Nanobody replacements against a LuxR C-terminal-related transcriptional regulator

The binder covers a largely helical surface on a LuxR C-terminal-related transcriptional regulator from Actinomycetes, where leucine and methionine side chains lie among polar and charged residues beside an acidic loop. The binder is a nanobody (VHH) of 117 residues, and the target sequence may represent a single domain. Every structure and binding effect described here is predicted by computation rather than measured.

Target sequence: MLDALLSNIRKPPSALLDNLSAQDLQLWTLLATGMETGDIAHRMLVSERTAKRMVAALLHKLGVSNRIAAAALAGRYRLLDDVAEPGRIS

Starting nanobody: QVQLAESGGGLVQPGGSLRLSCSASGGITEIVFMGWYRQAPGKQRELVASIFDGGSGNTNYADSVKGRFTISRDNVEKRVYLEMNNLKPEDTAVYYCNAFRRGGDYWGQGTQVTVSS

In silico complex, binder last:
């Protein structure tokens, strides 16, 4: 039961995926890393004004009110798997 | 520790083509984004192309290279490519591979591309 629940949590609903473009997923991934809007604009090669507009539109599509909630939702769906840091102590 | 290695640079005539390759080694299991930056002498390093994990349509290009450069990724090998066509003298630079994941950027040591007759 727990494994099935975790599998369901790690998969976005199909209705949500139907509303998200490839660019939306790209943006959501960046937000999930905690990236600031200026760095988002840089990596997506758009203006900062455009990045702000894109973030606002994405939050609306996700049904969340802010980027912290968007990042939490990304974590729930495991858009970014946790990565073990080899040699992090050394 | 992520280590990136670029290859494929060299000397080419204007109008020619090159394919850069970047491989990642070390304990990477989830690279979120990979990109190609370039730095010409006396200029700041600039992003020319980027690609995200997932989806085949997750690429971005600087205006100066659109239609000429193509970024692609091999997810199994954790390798990214930059196909450069119709090269121009202004494309002459050191090209750096970049990988980003939670907590930071990783950089290769660079590969020289020289476009000259």
């Amino acid at each position: 039961m727990l494994d099935a629940l975790l599998s369901n949590i790690r998969k976005p609903p199909s209705a949500l995926l139907d509303n998200l473009s490839a660019q939306d997923l790209q943006l959501w991934t960046l937000l999930a890393t905690g990236m600031e809007t200026g760095d988002i604009a840089h990596r997506m090669l758009v203006s900062e004004r455009t990045a702000k507009r894109m973030v606002a539109a994405l939050l609306h599509k996700l049904g969340v009110s802010n980027r912290i909630a968007a990042a939490a939702l990304a974590g729930r769906y495991r858009l970014l798997d946790d990565v073990a840091e080899p040699g992090r102590i050394s | 520790q992520v280590q990136l290695a670029e290859s494929g640079g060299g000397l080419v005539q204007p109008g020619g083509s090159l394919r850069l390759s970047c491989s990642a080694s070390g304990g990477i299991t989830e690279i979120v984004f990979m990109g190609w930056y370039r730095q010409a002498p006396g200029k700041q390093r600039e992003l020319v192309a980027s690609i995200f994990d997932g989806g085949s349509g997750n690429t971005n290009y600087a205006d100066s290279v659109k239609g000429r450069f193509t970024i692609s990724r091999d997810n199994v090998e954790k390798r990214v490519y930059l196909e450069m066509n119709n090269l121009k003298p202004e494309d002459t630079a050191v090209y750096y591979c970049n990988a980003f994941r939670r907590g930071g950027d990783y950089w290769g040591q660079g590969t020289q591309v020289t476009v000259s007759s």

Numbering is sequential along each chain and follows no antibody scheme. In the starting model, Val32 of CDR1 rests against target Thr29 and Leu80, while Phe52 of CDR2 covers target Gln26 and Leu30. In CDR3, Phe100 lies against target Thr33, Met35 and Arg43, and Asp105 forms a salt bridge with that arginine. Framework residues Tyr37, Leu47 and Asn60 meet the target from His42 to Leu45. Replacements always refer to the binder, and each trial is compared with the baseline, the best design up to that point.

Trial 1. V32N, F52M, F100G and D105N together give a large predicted loss. The variant cannot be placed reliably on the target, so its contacts are unknown. Glycine removes the ring that covers target Thr33, Met35 and Arg43, Asn105 lacks the charge for a salt bridge, and the other replacements alter nonpolar contacts. Any of these could contribute.

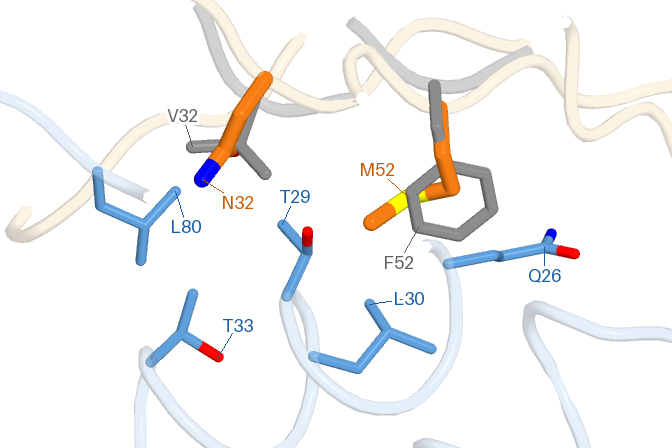
F52M and V32N overlaid on the baseline pose near target Gln26, Thr29, Leu30 and Leu80, with old side chains in gray, new ones in orange and target residues in blue. Here and below, any dashes link polar atoms that lie close in one sampled model; the text goes by what most predictions agree on, which may be fewer bonds.

Trial 2. F33Y, in CDR1, is predicted to be harmful. Binder Phe33 has no consistent contact with the target, and the tyrosine variant has no dependable pose. The added hydroxyl may be hard to accommodate, but the contacts do not explain the loss.

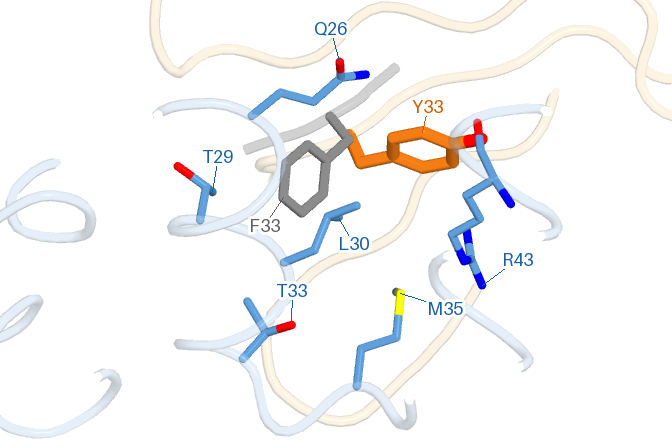
F33Y beside target Gln26, Thr29, Leu30 and Arg43.

Trial 3. With F52M, F100A and R101L, the nanobody is expected to be a much weaker binder. Its position on the target is uncertain. Binder Arg101 has no regular partner in the baseline, so the likelier cause is removal of the rings at 52 and 100, whose broad faces a flexible methionine and a small alanine may not replace.

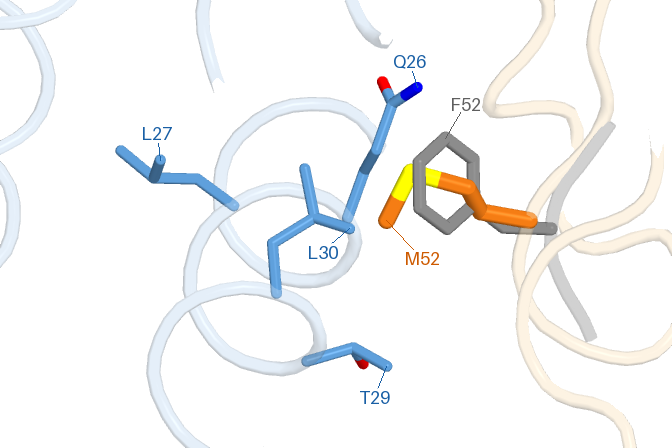
F52M overlaid on the baseline pose near target Gln26, Leu27, Thr29 and Leu30.

Trial 4. G27E, V32I, F52L and G57I produce a predicted loss. Neither glycine holds a target contact in the baseline, and no reliable arrangement emerges for the variant. Positions 32 and 52 stay hydrophobic, which suggests that shape matters near target Thr29 and Leu30, although replacing glycines could also strain CDR1 and CDR2.

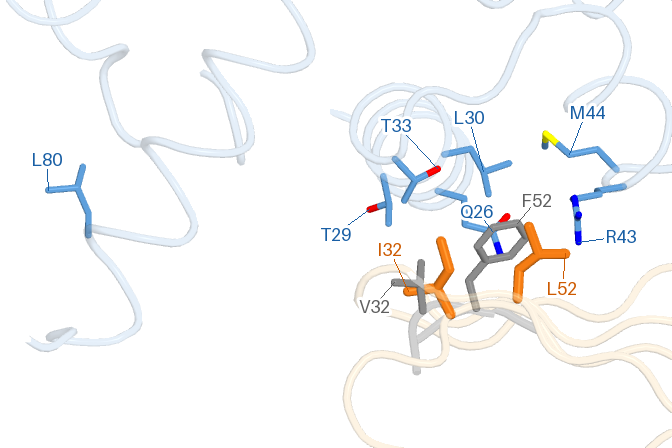
F52L and V32I with target Gln26, Thr29, Leu30 and Leu80.

Trial 5. E30L, F33G and R101Y are predicted to be harmless but bring no clear gain, and the baseline stays. Binder Glu30 sits near the like charge of target Asp81, whereas the new leucine rests on target Ala84. Gly33 finds no stable partner, and Tyr101 grazes target Pro86. As the pose shifts, binder Arg102 takes over from Phe100 against target Thr33, and binder Val32 leaves target Thr29. Relief of repulsion may be offset by lost packing.

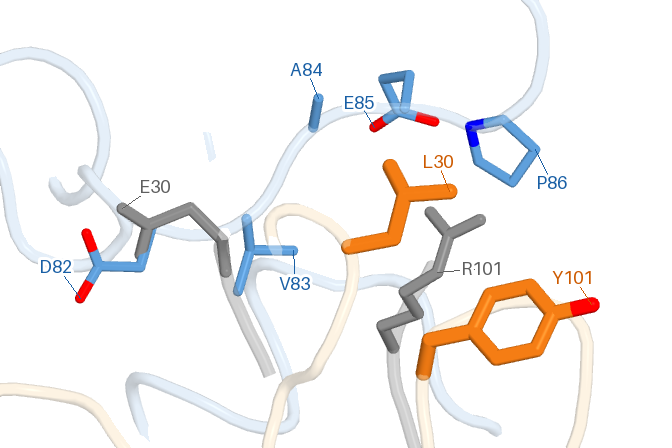
E30L and R101Y near target Asp82, Ala84 and Pro86, with the old binder overlaid on the new pose.

Trial 6. The combination T29G, S50T, R101Y and D105N is predicted to be very harmful. In the baseline, binder Thr29 brushes target Asp82, Ser50 hydrogen-bonds to the backbone of target Arg43, and Asp105 pairs with that arginine's charge. The variant has no trustworthy pose, and disturbing both links to the arginine is a plausible cause.

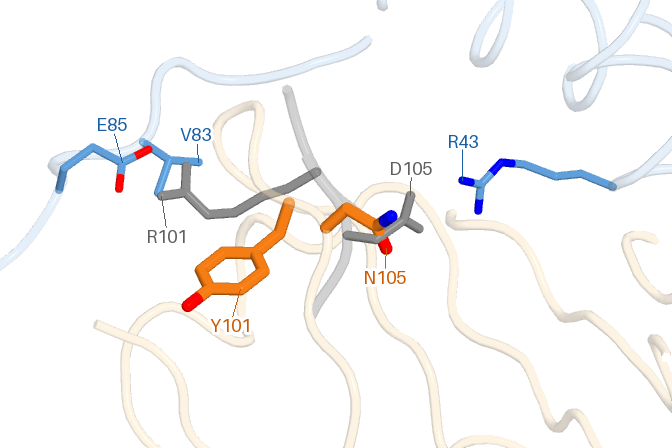
D105N and R101Y overlaid on the baseline pose near target Arg43, Val83 and Glu85.

Trial 7. E30G, N98S, R101S and D105M lead to a large predicted loss. The new contacts cannot be assigned. Glycine removes the acid near target Asp81, but methionine cannot keep the salt bridge to target Arg43, which binder Asn98 also touches lightly. Losing the charge at 105 may matter, as in trials 1 and 6.

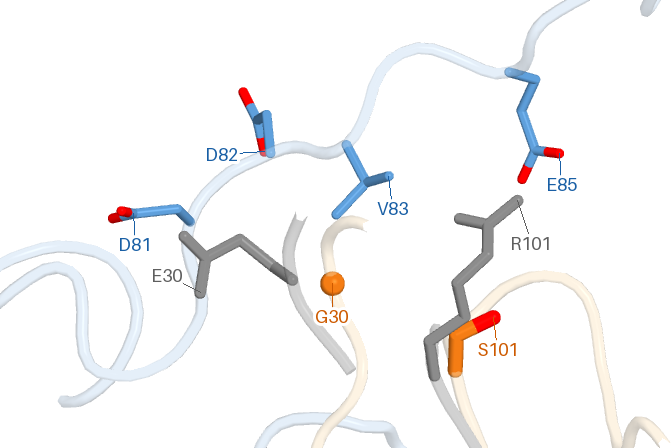
E30G and R101S overlaid on the baseline pose near target Asp81, Asp82, Val83 and Glu85.

Trial 8. A design carrying G27L, F52V, F100W and D105Y is expected to be a far weaker binder. Its placement is unresolved. Valine offers less surface to target Gln26 and Leu30 than Phe52 does, while tryptophan and tyrosine may crowd target Arg43 and leave it without an acidic partner.

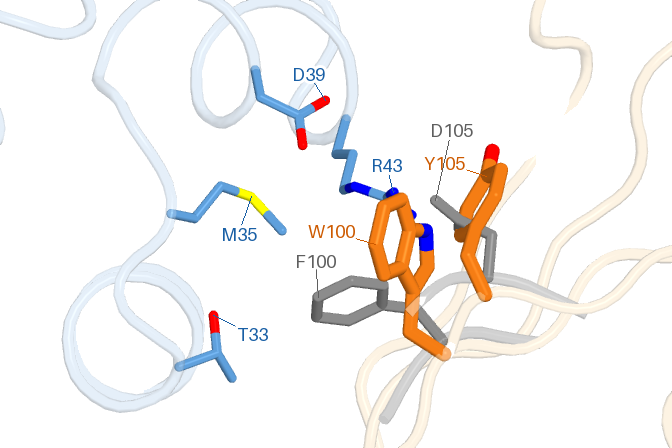
F100W and D105Y overlaid on the baseline pose near target Thr33, Met35, Asp39 and Arg43.

Trial 9. V32A, F33W and F52L are predicted to be strongly harmful. No dependable complex results. Smaller side chains at 32 and 52 probably thin the packing over target Gln26, Thr29, Leu30 and Leu80, and tryptophan adds bulk where tyrosine is already unfavorable.

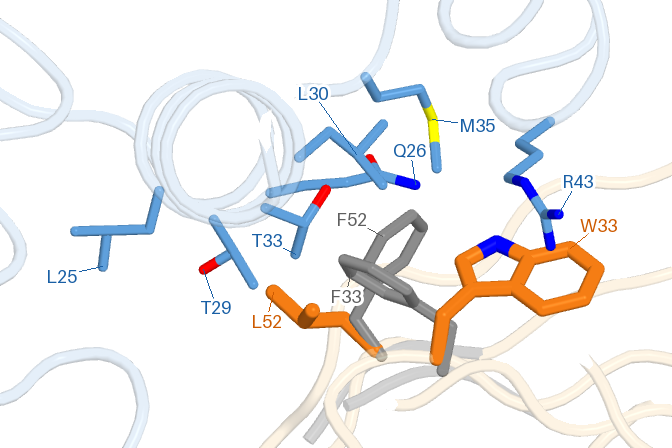
F52L and F33W overlaid on the baseline pose near target Gln26, Thr29, Leu30 and Arg43.

Trial 10. E30I, F100Y and R101K give a predicted gain, and all three enter the baseline. Binder Ile30 lies against target Asp81 and Asp82 without the negative charge of glutamate. Tyr100 keeps the ring contacts with target Thr33, Met35 and Arg43, while Lys101, like the arginine before it, has no consistent partner. Reduced repulsion is a reasonable explanation, but no replacement is isolated.

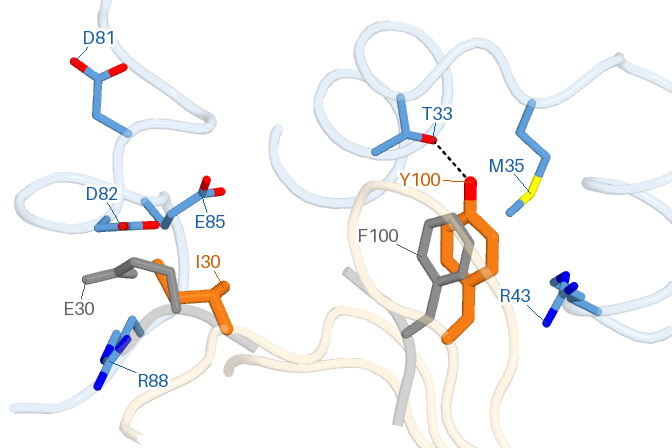
F100Y and E30I with target Thr33, Met35, Arg43, Asp81 and Asp82.

Trial 11. T29Y, I30W, F33E and D53R amount to a predicted loss. Binder positions 29 and 53 remain without stable contacts, and Trp30 meets the same aspartates as isoleucine. Binder Phe33 rests on target Arg43 in this baseline; Glu33 keeps that contact and adds a salt bridge to it and a hydrogen bond to target Gln26. Binder Phe52 and Tyr100 also gain packing. However, Tyr37 and Leu47 lose their hold on target His42, and Ser50 loses its bond to the target Arg43 backbone, which may outweigh the additions.

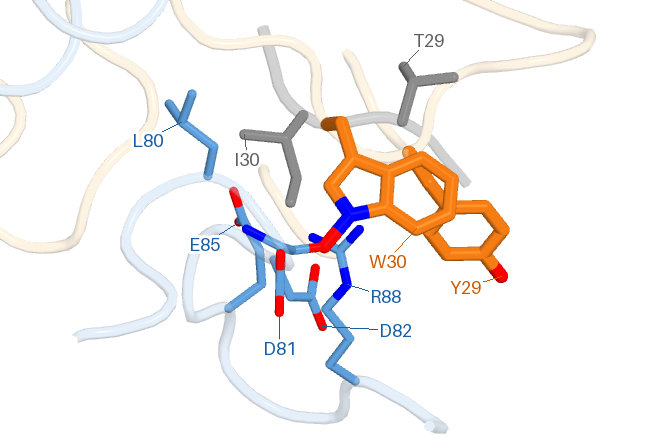
I30W and T29Y with target Leu80, Asp81, Asp82 and Arg88.

Trial 12. N98K alone is predicted to be very harmful. Asn98, in CDR3, makes glancing contact with target Arg43, and the lysine variant cannot be positioned with confidence. A longer, positive side chain probably repels or crowds the arginine.

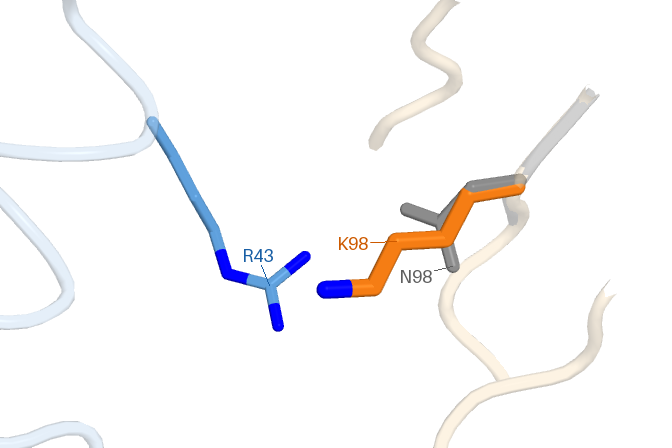
N98K overlaid on the baseline pose beside target Arg43.

Trial 13. F33A, D53S and Y100V are expected to make a much weaker binder. Its pose is uncertain. Binder Asp53 has no lasting contact to lose, but the rings at 33 and 100 both lie against target Arg43. Removing them together likely uncovers that residue, and valine may be too short to reach target Thr33 and Met35.

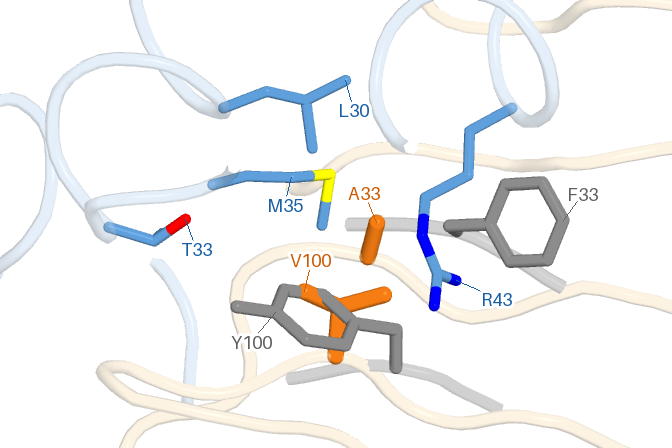
Y100V and F33A with target Leu30, Thr33, Met35 and Arg43.

Trial 14. For I30L, N98Y and R102L, the result is a large predicted loss. In the baseline, Ile30 meets target Asp81 and Asp82, while Asn98 and Arg102 skim target Arg43 and Leu80, respectively. The variant gives no reliable contacts. Crowding at 98 would agree with trial 12, though the other replacements may share responsibility.

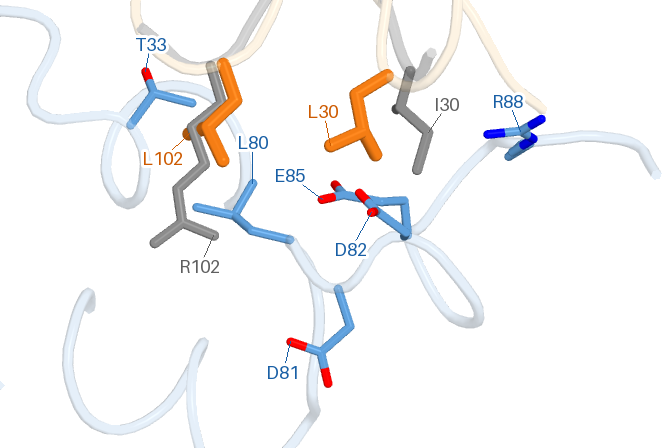
I30L and R102L overlaid on the baseline pose near target Thr33, Leu80, Asp81 and Asp82.

Trial 15. F33I alone is predicted to be helpful and joins the baseline. Isoleucine rests against target Arg43 as phenylalanine does, while binder Phe52 loses a contact with that arginine. These contacts do not account for the gain; the smaller, branched side chain may simply fit the space better.

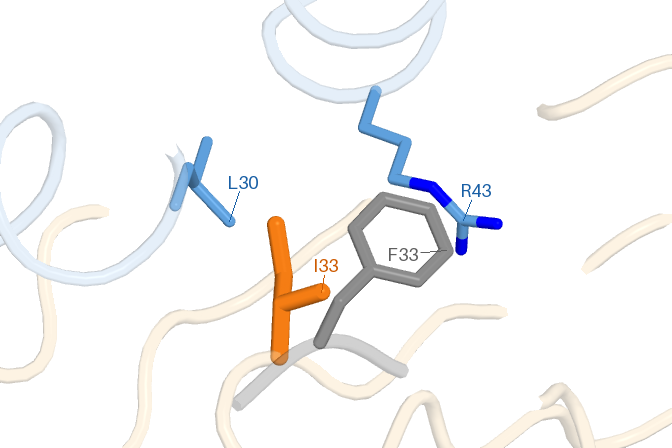
F33I with target Leu30 and Arg43.

Trial 16. With I31N, V32T, I33N and S56G, the design is expected to be a stronger binder, and it becomes the baseline. Asn31 hydrogen-bonds to the backbone of target Leu79, where isoleucine has no regular contact. Asn33 gives up target Arg43 to hydrogen-bond with target Gln26 and Thr29 and lie against Leu30. Thr32 loses valine's packing on target Thr29 and Leu30, and Gly56 keeps only a light touch on target Ala22. The pose shifts, bringing binder Phe52 onto target Leu25 and Thr29 and binder Asn58 onto Ala22. Binder Ile30 leaves target Leu80, and the hydrogen bonds from binder Tyr37 and Ser50 disappear. The new polar contacts of CDR1 may more than compensate, although individual contributions cannot be separated.

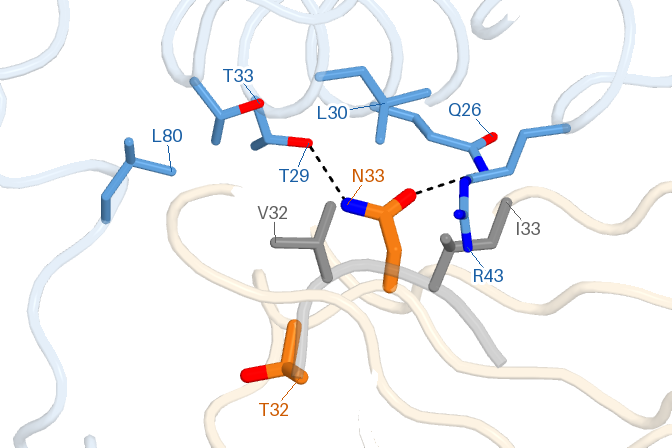
I33N and V32T with target Gln26, Thr29, Leu30, Arg43 and Leu80.

Trial 17. T29F, D53E, G55N and G103V bring a large predicted loss. In the baseline, binder Thr29 grazes target Asp81 to Val83, Gly55 grazes target Ala22 and Leu25, Gly103 grazes target Thr33, and Asp53 has no steady partner. Such light contacts explain little, and the variant's pose is unresolved. Larger residues may clash at these close approaches or distort loops that depend on glycine.

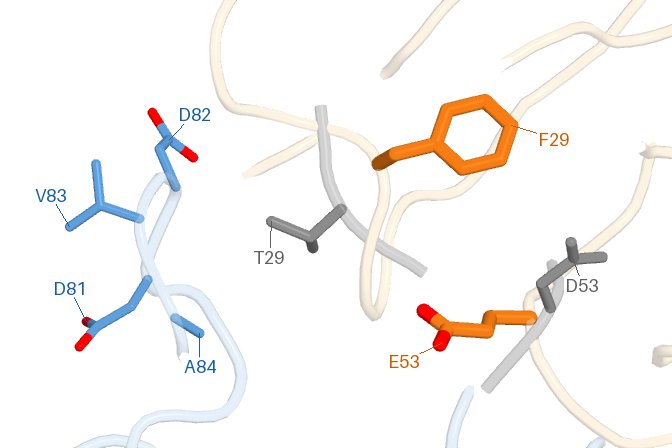
T29F and D53E with target Asp81, Asp82, Val83 and Ala84.

Trial 18. I30L, N33I, F52S and G57A are predicted to be severely harmful. No reliable placement is found. Binder Ile30 and Gly57 only brush the target, but Ile33 cannot make asparagine's hydrogen bonds, and Ser52 lacks the ring that covers target Leu25, Gln26 and Thr29. Because isoleucine at 33 is favorable in trial 15, losing Phe52 is the stronger suspect, though the pose has since shifted.

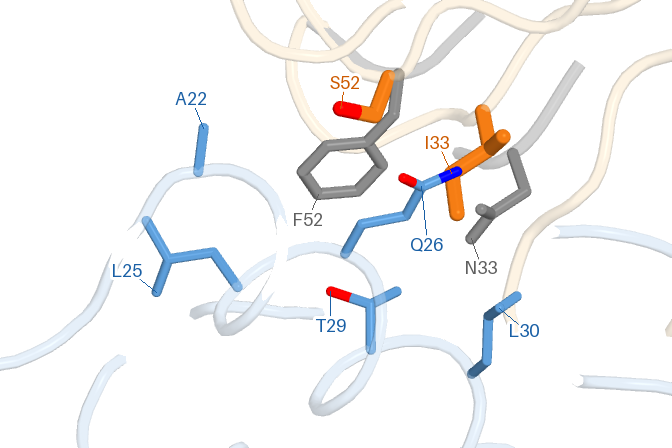
N33I and F52S with target Leu25, Gln26, Thr29 and Leu30.

The best design is that of trial 16, which differs from the start by E30I, I31N, V32T, F33N, S56G, F100Y and R101K. It is expected to be a much stronger binder than the starting nanobody, and its interface is modelled with moderate confidence.

Final nanobody: QVQLAESGGGLVQPGGSLRLSCSASGGITINTNMGWYRQAPGKQRELVASIFDGGGGNTNYADSVKGRFTISRDNVEKRVYLEMNNLKPEDTAVYYCNAYKRGGDYWGQGTQVTVSS

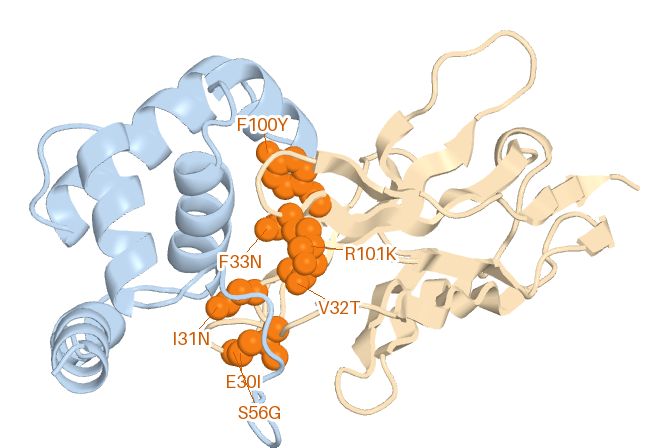
The final complex, with the target in pale blue, the binder in pale orange and side chains that differ from the start as orange spheres.

The predictions favor a binder that surrounds target Arg43 with an acid, an aromatic ring and a small neutral amide. In the final model, Asp105 supplies the salt bridge and Asn98 a hydrogen bond, while Tyr100 lies against the arginine and target Leu30, Thr33 and Met35, also hydrogen-bonding to Thr33. Framework Leu47 and Asn60 cover the target from Arg43 to Leu45.

Along the target helix from Ala22 to Leu30, the favored arrangement is phenylalanine at binder position 52, with hydrogen bonds from binder Asn33 and Asn58. Position 33 also accepts isoleucine, so a compact, uncharged side chain appears to suit it. Toward the acidic loop, the preferred design has an uncharged residue at 30, Asn31 bonded to the target Leu79 backbone, and Lys101, which in the final model pairs with target Asp82.

The predictions argue most directly against lysine at 98 and tyrosine at 33, each tested alone. They also disfavor replacing Phe52, removing the charge at 105, and putting a small residue or tryptophan at 100. Every design with one of those changes is a predicted loss, although each carries other replacements as well.